The site on this bacterial plasmid stabilization protein poses a problem of mixed chemistry. Nonpolar side chains on its strands lie close to both acidic and basic residues, so a binder has to cover greasy surface without leaving buried charges unpaired.

Target sequence: MVQIKWLKSAKNDLKEIYDFVSLDSKRYAKFQIEKIQNKTEILKTGNIVGKKVSELDDENIREIFEGNYRIIYRIVSPEEIHIILIHHGARNLHNRAK

Starting minibinder, 85 residues: SAREALEAFLDREERQPKPEDEGAAQLRLLILLAEYLEELPDDSDEERLARVIRRQIRRRAAGAGAGGAFREDVRFVRRFLRRRR

A model of the two together, with the target as the first chain:
Amino acid sequence: MVQIKWLKSAKNDLKEIYDFVSLDSKRYAKFQIEKIQNKTEILKTGNIVGKKVSELDDENIREIFEGNYRIIYRIVSPEEIHIILIHHGARNLHNRAK
Amino acid sequence: SAREALEAFLDREERQPKPEDEGAAQLRLLILLAEYLEELPDDSDEERLARVIRRQIRRRAAGAGAGGAFREDVRFVRRFLRRRR
């Protein structure tokens, strides 16, 4: 059985995502946070669920996606993973328009 | 240790005028800070300050691509680490 530990930073990232999305809709923000949390449950069952983060040279740092959110975690041992951070694609309309 | 890994990363980045992939470097910094935070006492002023610093860096990374901002972040984190020894 694989145990999931959410690091302090990942918990803070969830809060910031909630706060940001809540500017438009608190109901949607809650729904989005729940989807992210539920997505991490797949990590309890599979050893090779996430892909290596292409930007890094560490095979123990993996990622899975919920929509546009990258959920980055570390495989600490066969029985333990740490959710390190949650990274979102740019919300800067200027970058998308160009 | 997480502190030693963070210090090694900062030493490497400060010796390079610009990273070839700034997005990758920023992501490494955020990961290292996240793991360093776990080694800090939960109720310490240091832990709270490190959390604020990481949040500011994360917000800049989300909107950025500016090379100067990353180098300033590296210097700022190094200064923070020195003050807390």
């Amino acid at each position: 059985m694989v145990q999931i530990k959410w690091l302090k930073s990942a918990k803070n990232d969830l809060k910031e995502i909630y706060d940001f999305v809540s500017l438009d809709s608190k109901r949607y923000a809650k729904f989005q946070i729940e989807k992210i949390q539920n997505k991490t449950e797949i990590l309890k069952t599979g050893n090779i669920v996430g892909k290596k983060v292409s930007e890094l040279d560490d095979e123990n740092i993996r990622e899975i996606f919920e929509g546009n959110y990258r959920i980055i975690y570390r495989i600490v041992s066969p029985e333990e993973i740490h959710i390190i951070l949650i990274h979102h694609g740019a919300r800067n309309l200027h970058n998308r328009a160009k | 240790s997480a502190r030693e890994a963070l210090e090694a990363f900062l030493d490497r980045e400060e010796r390079q005028p610009k990273p070839e992939d700034e997005g990758a470097a920023q992501l490494r910094l955020l990961i290292l800070l996240a793991e360093y935070l776990e080694e800090l006492p939960d109720d310490s002023d240091e832990e709270r300050l490190a959390r604020v610093i990481r949040r500011q860096i994360r917000r800049r990374a989300a909107g950025a691509g500016a090379g100067g901002a990353f180098r300033e972040d590296v210097r700022f984190v190094r200064r923070f680490l020195r003050r807390r020894r």

All structures and binding outcomes here are computer predictions, ranked by a modelled interface score, and none is measured. Each step changes the binder and is compared with the working design, the best one so far.

Step 1. What does L37F+D42E do?

Result: Predicted affinity is about the same, and the working design stands. In helix 2, F37 keeps the backbone hydrogen bond to target K8 and adds packing against K8 and S9. Loop residue E42 preserves the salt bridge to K8. Binder R59 loses its bridge to target E16, which may offset the extra packing.

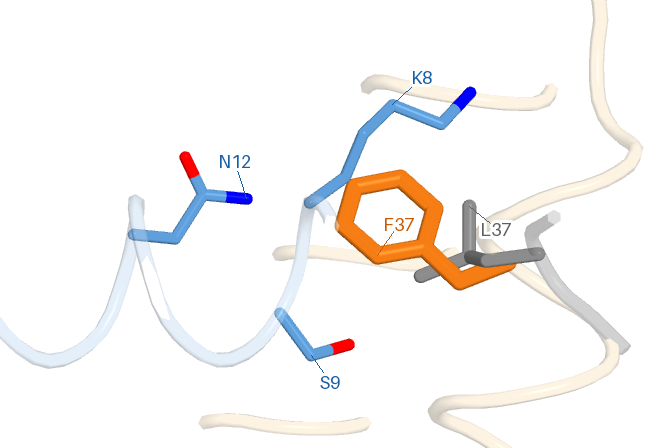
L37F near target K8, S9 and N12, with the old side chain gray, the new one orange and target residues blue. Dashes in these pictures mark polar contacts in a single prediction; the text goes by what most predictions agree on, which may be fewer bonds.

Step 2. How does R28Q+E38V+R54Q fare?

Result: It ranks lower and is dropped. Q28 still rests against target L56. V38 in helix 2 keeps contact with target L7, but cannot pair with K5 or hydrogen-bond to the K8 backbone as glutamate did. In helix 3, Q54 hydrogen-bonds to target S9 but forfeits the D13 salt bridge. The lost charge pairs are likely causes.

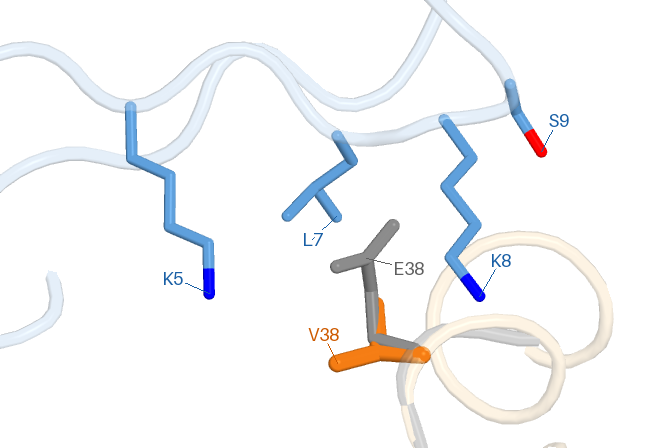
E38V beside target K5, L7, K8 and S9.

Step 3. What follows from R28Q+L40M+E47R?

Result: The variant is far inferior by the score and is discarded. The model cannot place it reliably, so its contacts are unknown. Binder E47 in helix 3 had paired with target K8, and an arginine there could repel that lysine, though this change is not tested alone.

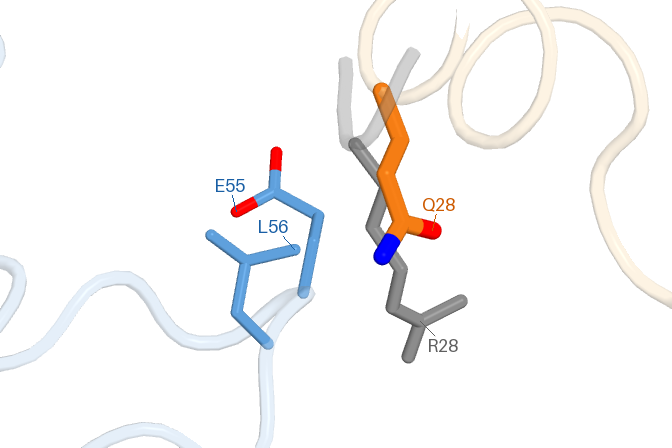
R28Q near target E55 and L56, with the variant laid onto the earlier pose.

Step 4. What about K18P+G67A?

Result: The pair is predicted to be tolerated, with no gain to carry forward. Both positions lie in binder loops, and neither touches the target consistently before or after.

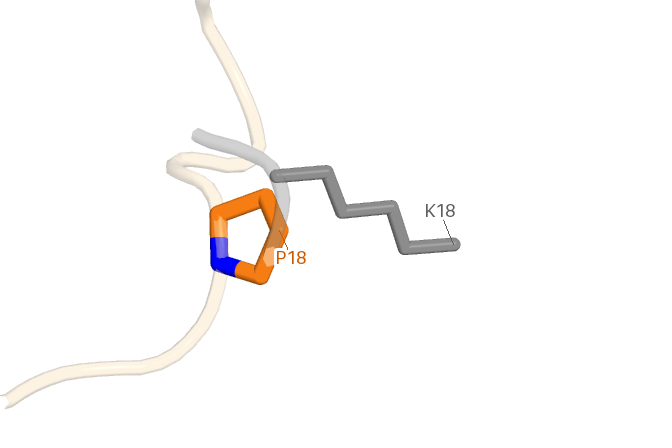
K18P, with no target residue close enough to draw.

Step 5. Where does L37T+E38M+G63D rank?

Result: It ranks lower, so the working design stays. T37 loses the backbone hydrogen bond to target K8. M38 lies against target K5 and L7, but has no carboxylate to make glutamate's polar bonds. D63 in helix 3 finds no lasting partner, and binder R55, R58 and R59 each lose some contact.

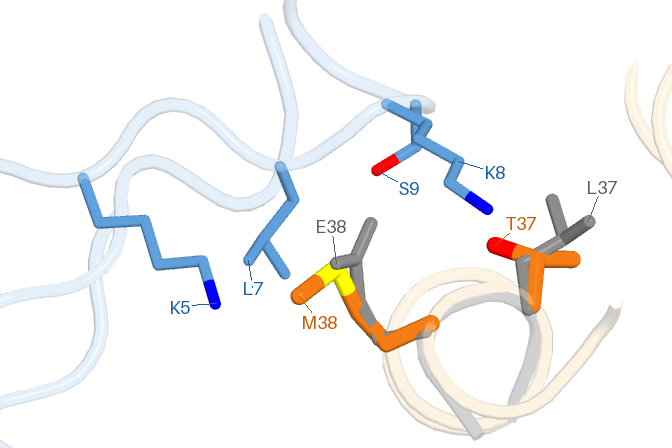
E38M and L37T beside target K5, L7, K8 and S9.

Step 6. What is the effect of I31F+A34H?

Result: Predicted affinity hardly moves, and neither change is kept. Both sit in helix 2. F31 extends isoleucine's contact with target I61 and I84 to L56 and L85. Where alanine only grazed the target, H34 meets L7, S9, I84 and L85 and hydrogen-bonds to S9. Losses elsewhere, including the bridge from binder E38 to target K5, may cancel these gains.

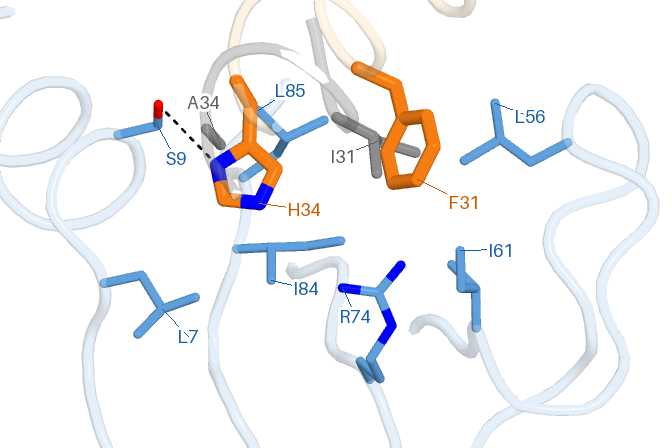
I31F and A34H among target L7, S9, L56, I61, I84 and L85.

Step 7. How does E38N+R55Y+R58Y compare?

Result: This is expected to be a weaker binder and is set aside. N38 retains only the contact with target L7. In helix 3, Y55 touches target E16 without a salt bridge. Y58 lies against target L85 and H87, giving up arginine's bridges to D13 and E16 and its hydrogen bond to the I86 backbone. Ring packing appears a poor substitute for these polar bonds.

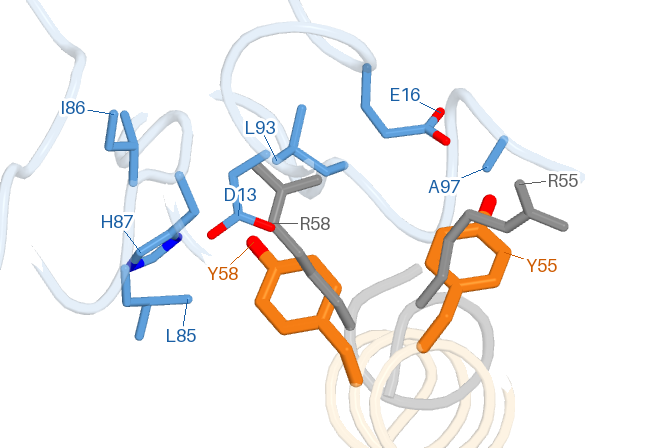
R58Y and R55Y near target D13, E16, L85, I86 and H87.

Step 8. What happens with E38D+D42N?

Result: The ranking is essentially level, and the working design is unchanged. Although shorter, D38 still pairs with target K5, touches L7 and hydrogen-bonds to the K8 backbone. N42 replaces a salt bridge to target K8 with a hydrogen bond, suggesting that charge is dispensable at this loop position.

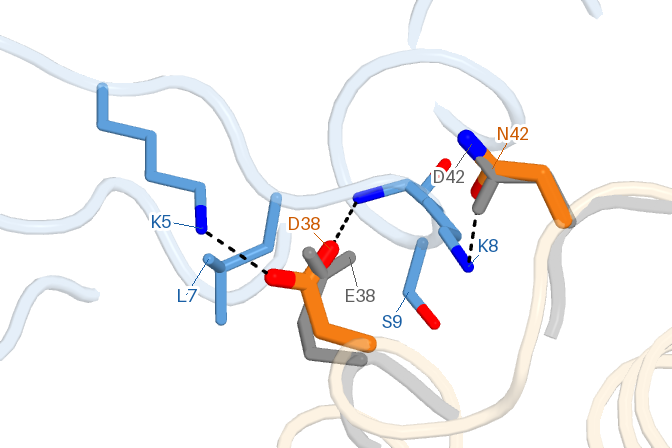
E38D and D42N beside target K5, L7, K8 and S9.

Step 9. What does E35Y+R51F do?

Result: It is superior by the score and becomes the working design. In helix 2, Y35 trades a salt bridge with target R74 for packing against L7, H82 and I84, plus a hydrogen bond to H82. In helix 3, F51 keeps contact with target N12 and adds K8. Tyrosine plausibly suits a partly greasy patch, while phenylalanine removes a positive charge near a lysine. Either or both may drive the gain, which comes despite some lost contacts with target D13 and E16.

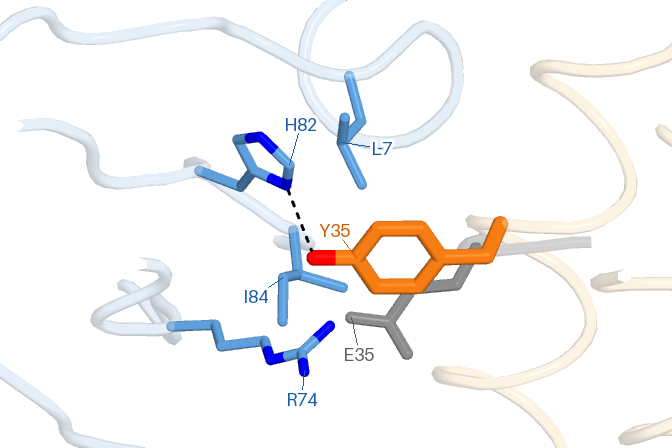
E35Y among target L7, R74, H82 and I84.

Step 10. How does L10V+E38D+G63A fare?

Result: Predicted affinity is higher, and all three changes join the working design. D38 keeps the bonds to target K5 and the K8 backbone, but no longer packs against K8. V10 in helix 1 and A63 in helix 3 have no regular target partner, and binder L27 loses touch with target I72. The contacts do not explain the gain.

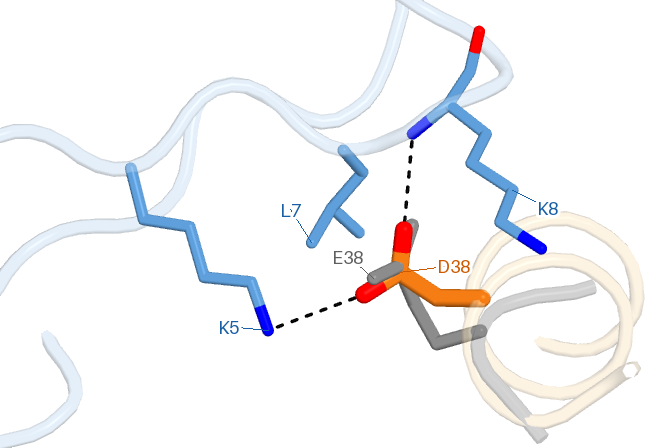
E38D beside target K5, L7 and K8.

Step 11. What comes of I31L+L40F+R58Q?

Result: The set is predicted to be damaging and is not kept. L31 adds target L85 to its I84 contact, and F40 preserves the loop's backbone hydrogen bond to target K8. Q58 loses both the D13 salt bridge and the bond to the I86 backbone on the target. That is a likely cost, although binder L27, R28 and L37 lose contacts too.

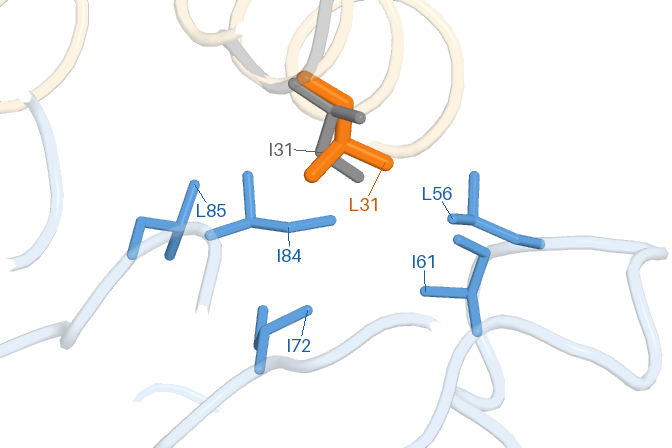
I31L near target L56, I61, I72, I84 and L85.

Step 12. What about Y35E+D43G+E47D?

Result: The variant ranks far lower and is dropped. The binder shifts on the target. E35 regains its bridge to target R74 but loses the ring's packing and the H82 hydrogen bond. D47 still pairs with target K8, and loop position 43 remains without a regular partner. This fits a role for tyrosine at 35, without isolating it.

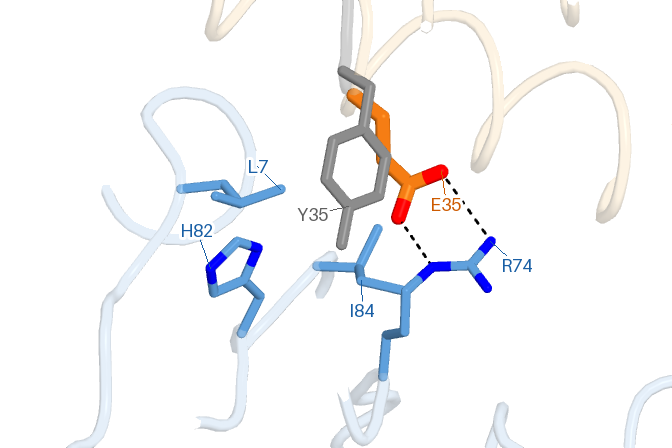
Y35E among target L7, R74, H82 and I84.

Step 13. How does L30V+I31S compare?

Result: Predicted affinity is lower, so the working design stands. V30 in helix 2 only brushes target L85, much as leucine did. Small, polar S31 gives up isoleucine's packing against target I84, and binder L27 loses L85. Poorer cover of this nonpolar strand probably outweighs new polar bonds from binder R54 and R58.

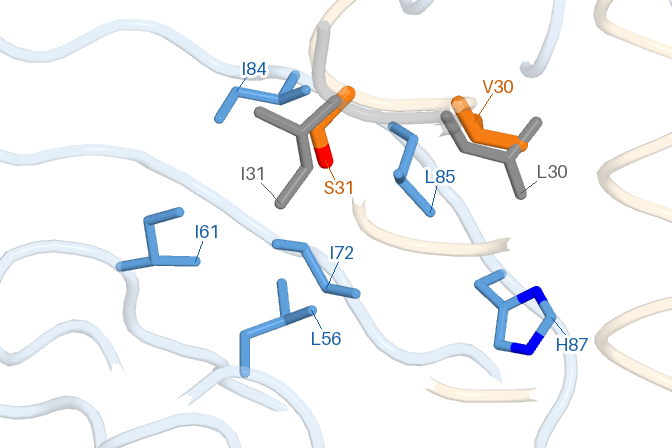
I31S and L30V near target L56, I61, I72, I84 and L85.

Step 14. What follows from L37W+L40Y+R58W?

Result: It is inferior by the score and is discarded. W37 lies against target K8, S9 and N12 but loses its backbone hydrogen bond to K8, while Y40 keeps its own. W58 abandons target D13 and I86 and merely grazes N92. Again, losing this arginine accompanies a lower ranking.

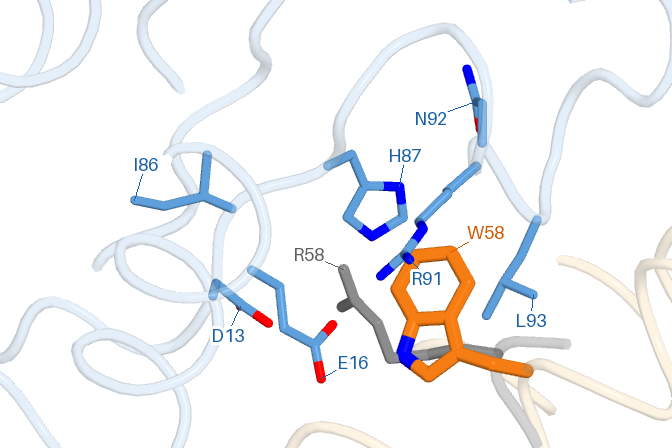
R58W near target D13, E16, I86, H87 and N92.

Step 15. Where does D38S+R54K rank?

Result: It falls below the working design, which stays. K54 preserves the salt bridge to target D13 and hydrogen-bonds to S9. S38 loses the bonds to target K5 and the K8 backbone and scarcely reaches L7. The missing acid is the likelier cause, though binder L27 also loses contact with target L85.

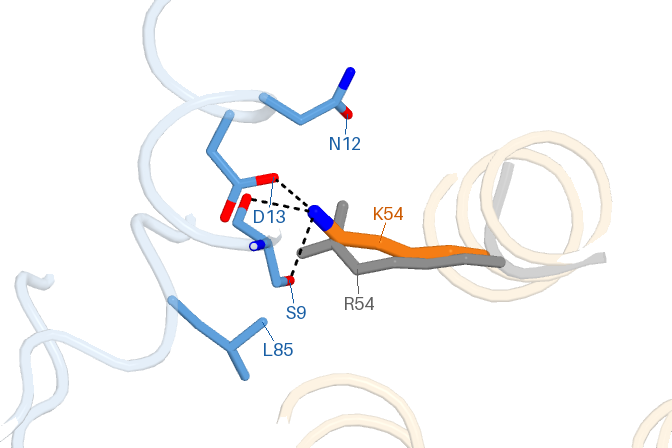
R54K beside target S9, N12, D13 and L85.

Step 16. What is the effect of A34L+D38V+R54L?

Result: This is expected to be a much weaker binder and is set aside. No dependable binding arrangement emerges. By inference, V38 and L54 cannot supply the charges that paired with target K5 and D13. The part played by L34 is unclear, since a larger residue there was tolerated in step 6.

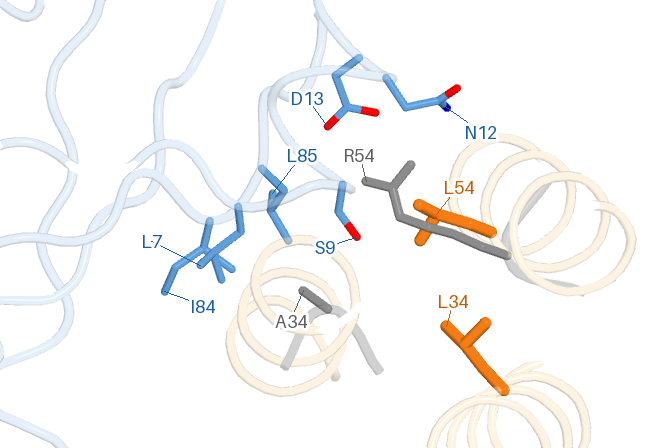
R54L and A34L near target L7, S9, D13, I84 and L85, with the variant laid onto the earlier pose.

Step 17. What happens with R28H+L40Y+F51E?

Result: Predicted affinity is far lower, and nothing is kept. The binder docks differently. H28 leaves target L56 and grazes N92, while Y40 meets target L7 instead of bonding to K8. E51 loses the ring's contacts with target K8 and N12. With the whole binder displaced, no single cause stands out.

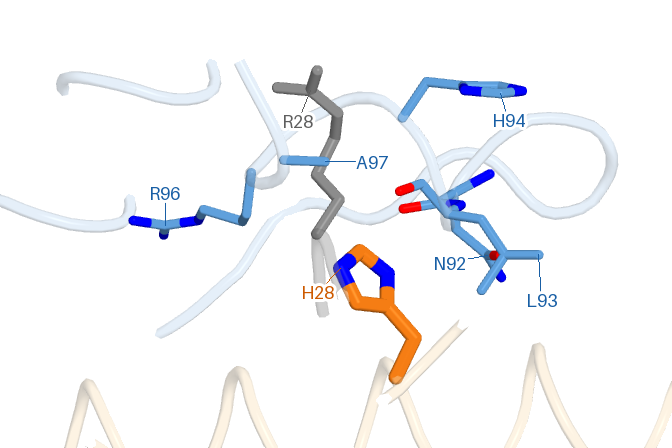
R28H near target N92, L93, H94, R96 and A97, with the old binder laid onto the new pose.

Step 18. How does D21N+L27Q+L40N fare?

Result: The set is predicted to be severely damaging and is dropped. The binder takes another orientation, in which none of the new residues holds a target contact. Loop residue D21 had only brushed target E55, and L40 had bonded to K8. L27 in helix 2 had covered target L56 and L85, a greasy surface that probably suits glutamine poorly.

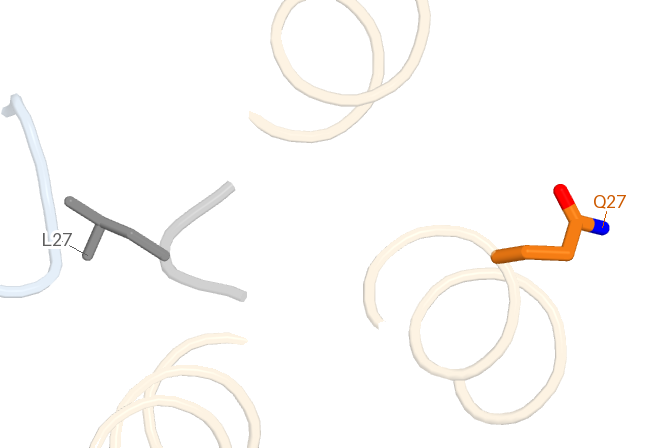
L27Q, with the old binder laid onto the new pose and no target residue close enough to draw.

Step 19. What does R28A+L30I do?

Result: It ranks lower and is not adopted. A28 is too short to keep arginine's packing against target L56. I30 gains contact with target L85, but binder L27 exchanges L85 for I72. Reduced cover of L56 may explain the decline.

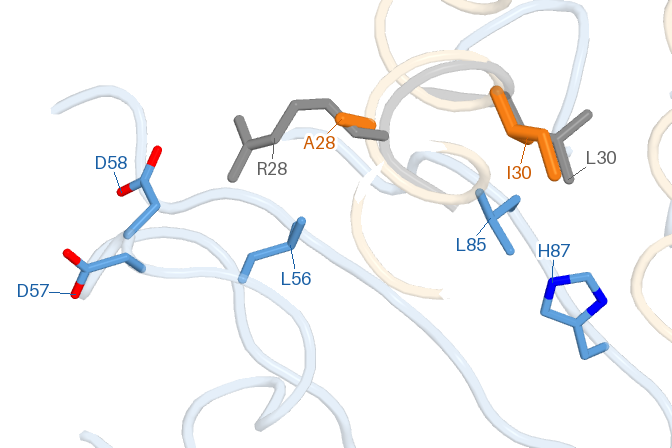
R28A and L30I near target L56, D57, D58, L85 and H87.

The best design overall comes from step 10 and carries L10V+E35Y+E38D+R51F+G63A. It ranks far higher than the start, and its interface is modelled with confidence.

Final sequence: SAREALEAFVDREERQPKPEDEGAAQLRLLILLAYYLDELPDDSDEERLAFVIRRQIRRRAAAAGAGGAFREDVRFVRRFLRRRR

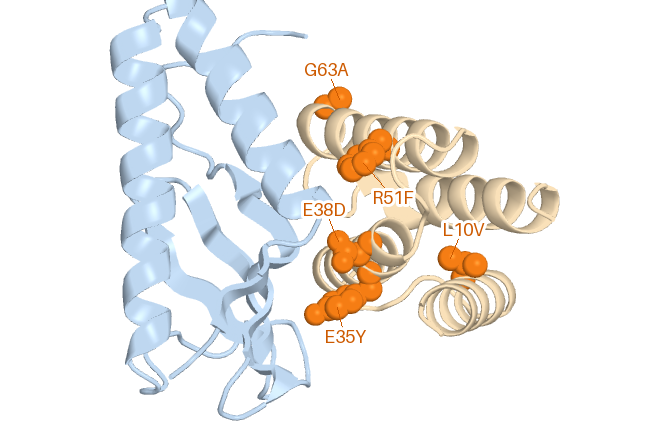
The final complex, with the target pale blue, the binder pale orange and side chains that differ from the start as orange spheres.

The predictions favor nonpolar cover of the target's strands, flanked by matched charges, although changes made in groups leave each position's share uncertain. On binder helix 2, they favor hydrophobic residues at 27 and 31 over target L56, I84 and L85, and arginine at 28 against L56. Tyrosine at 35 suits target L7, R74, H82 and I84. Position 38 calls for an acid, either aspartate or glutamate, facing target K5 and the K8 backbone.

Around target K8, the favored arrangement has backbone hydrogen bonds from binder 37 and 40, a polar or acidic residue at 42, an acid at 47 and phenylalanine at 51. Further along helix 3, arginines at 54, 55 and 58 meet target D13 and E16, with R58 also holding the I86 backbone.

The predictions argue against removing the charge at binder 38, 54 or 58, reversing it at 47, or putting polar residues at 27 and 31. Every variant that replaces binder R28 or L40 also ranks lower. Added bulk is not enough in itself, and it appears least useful where it costs an existing polar bond.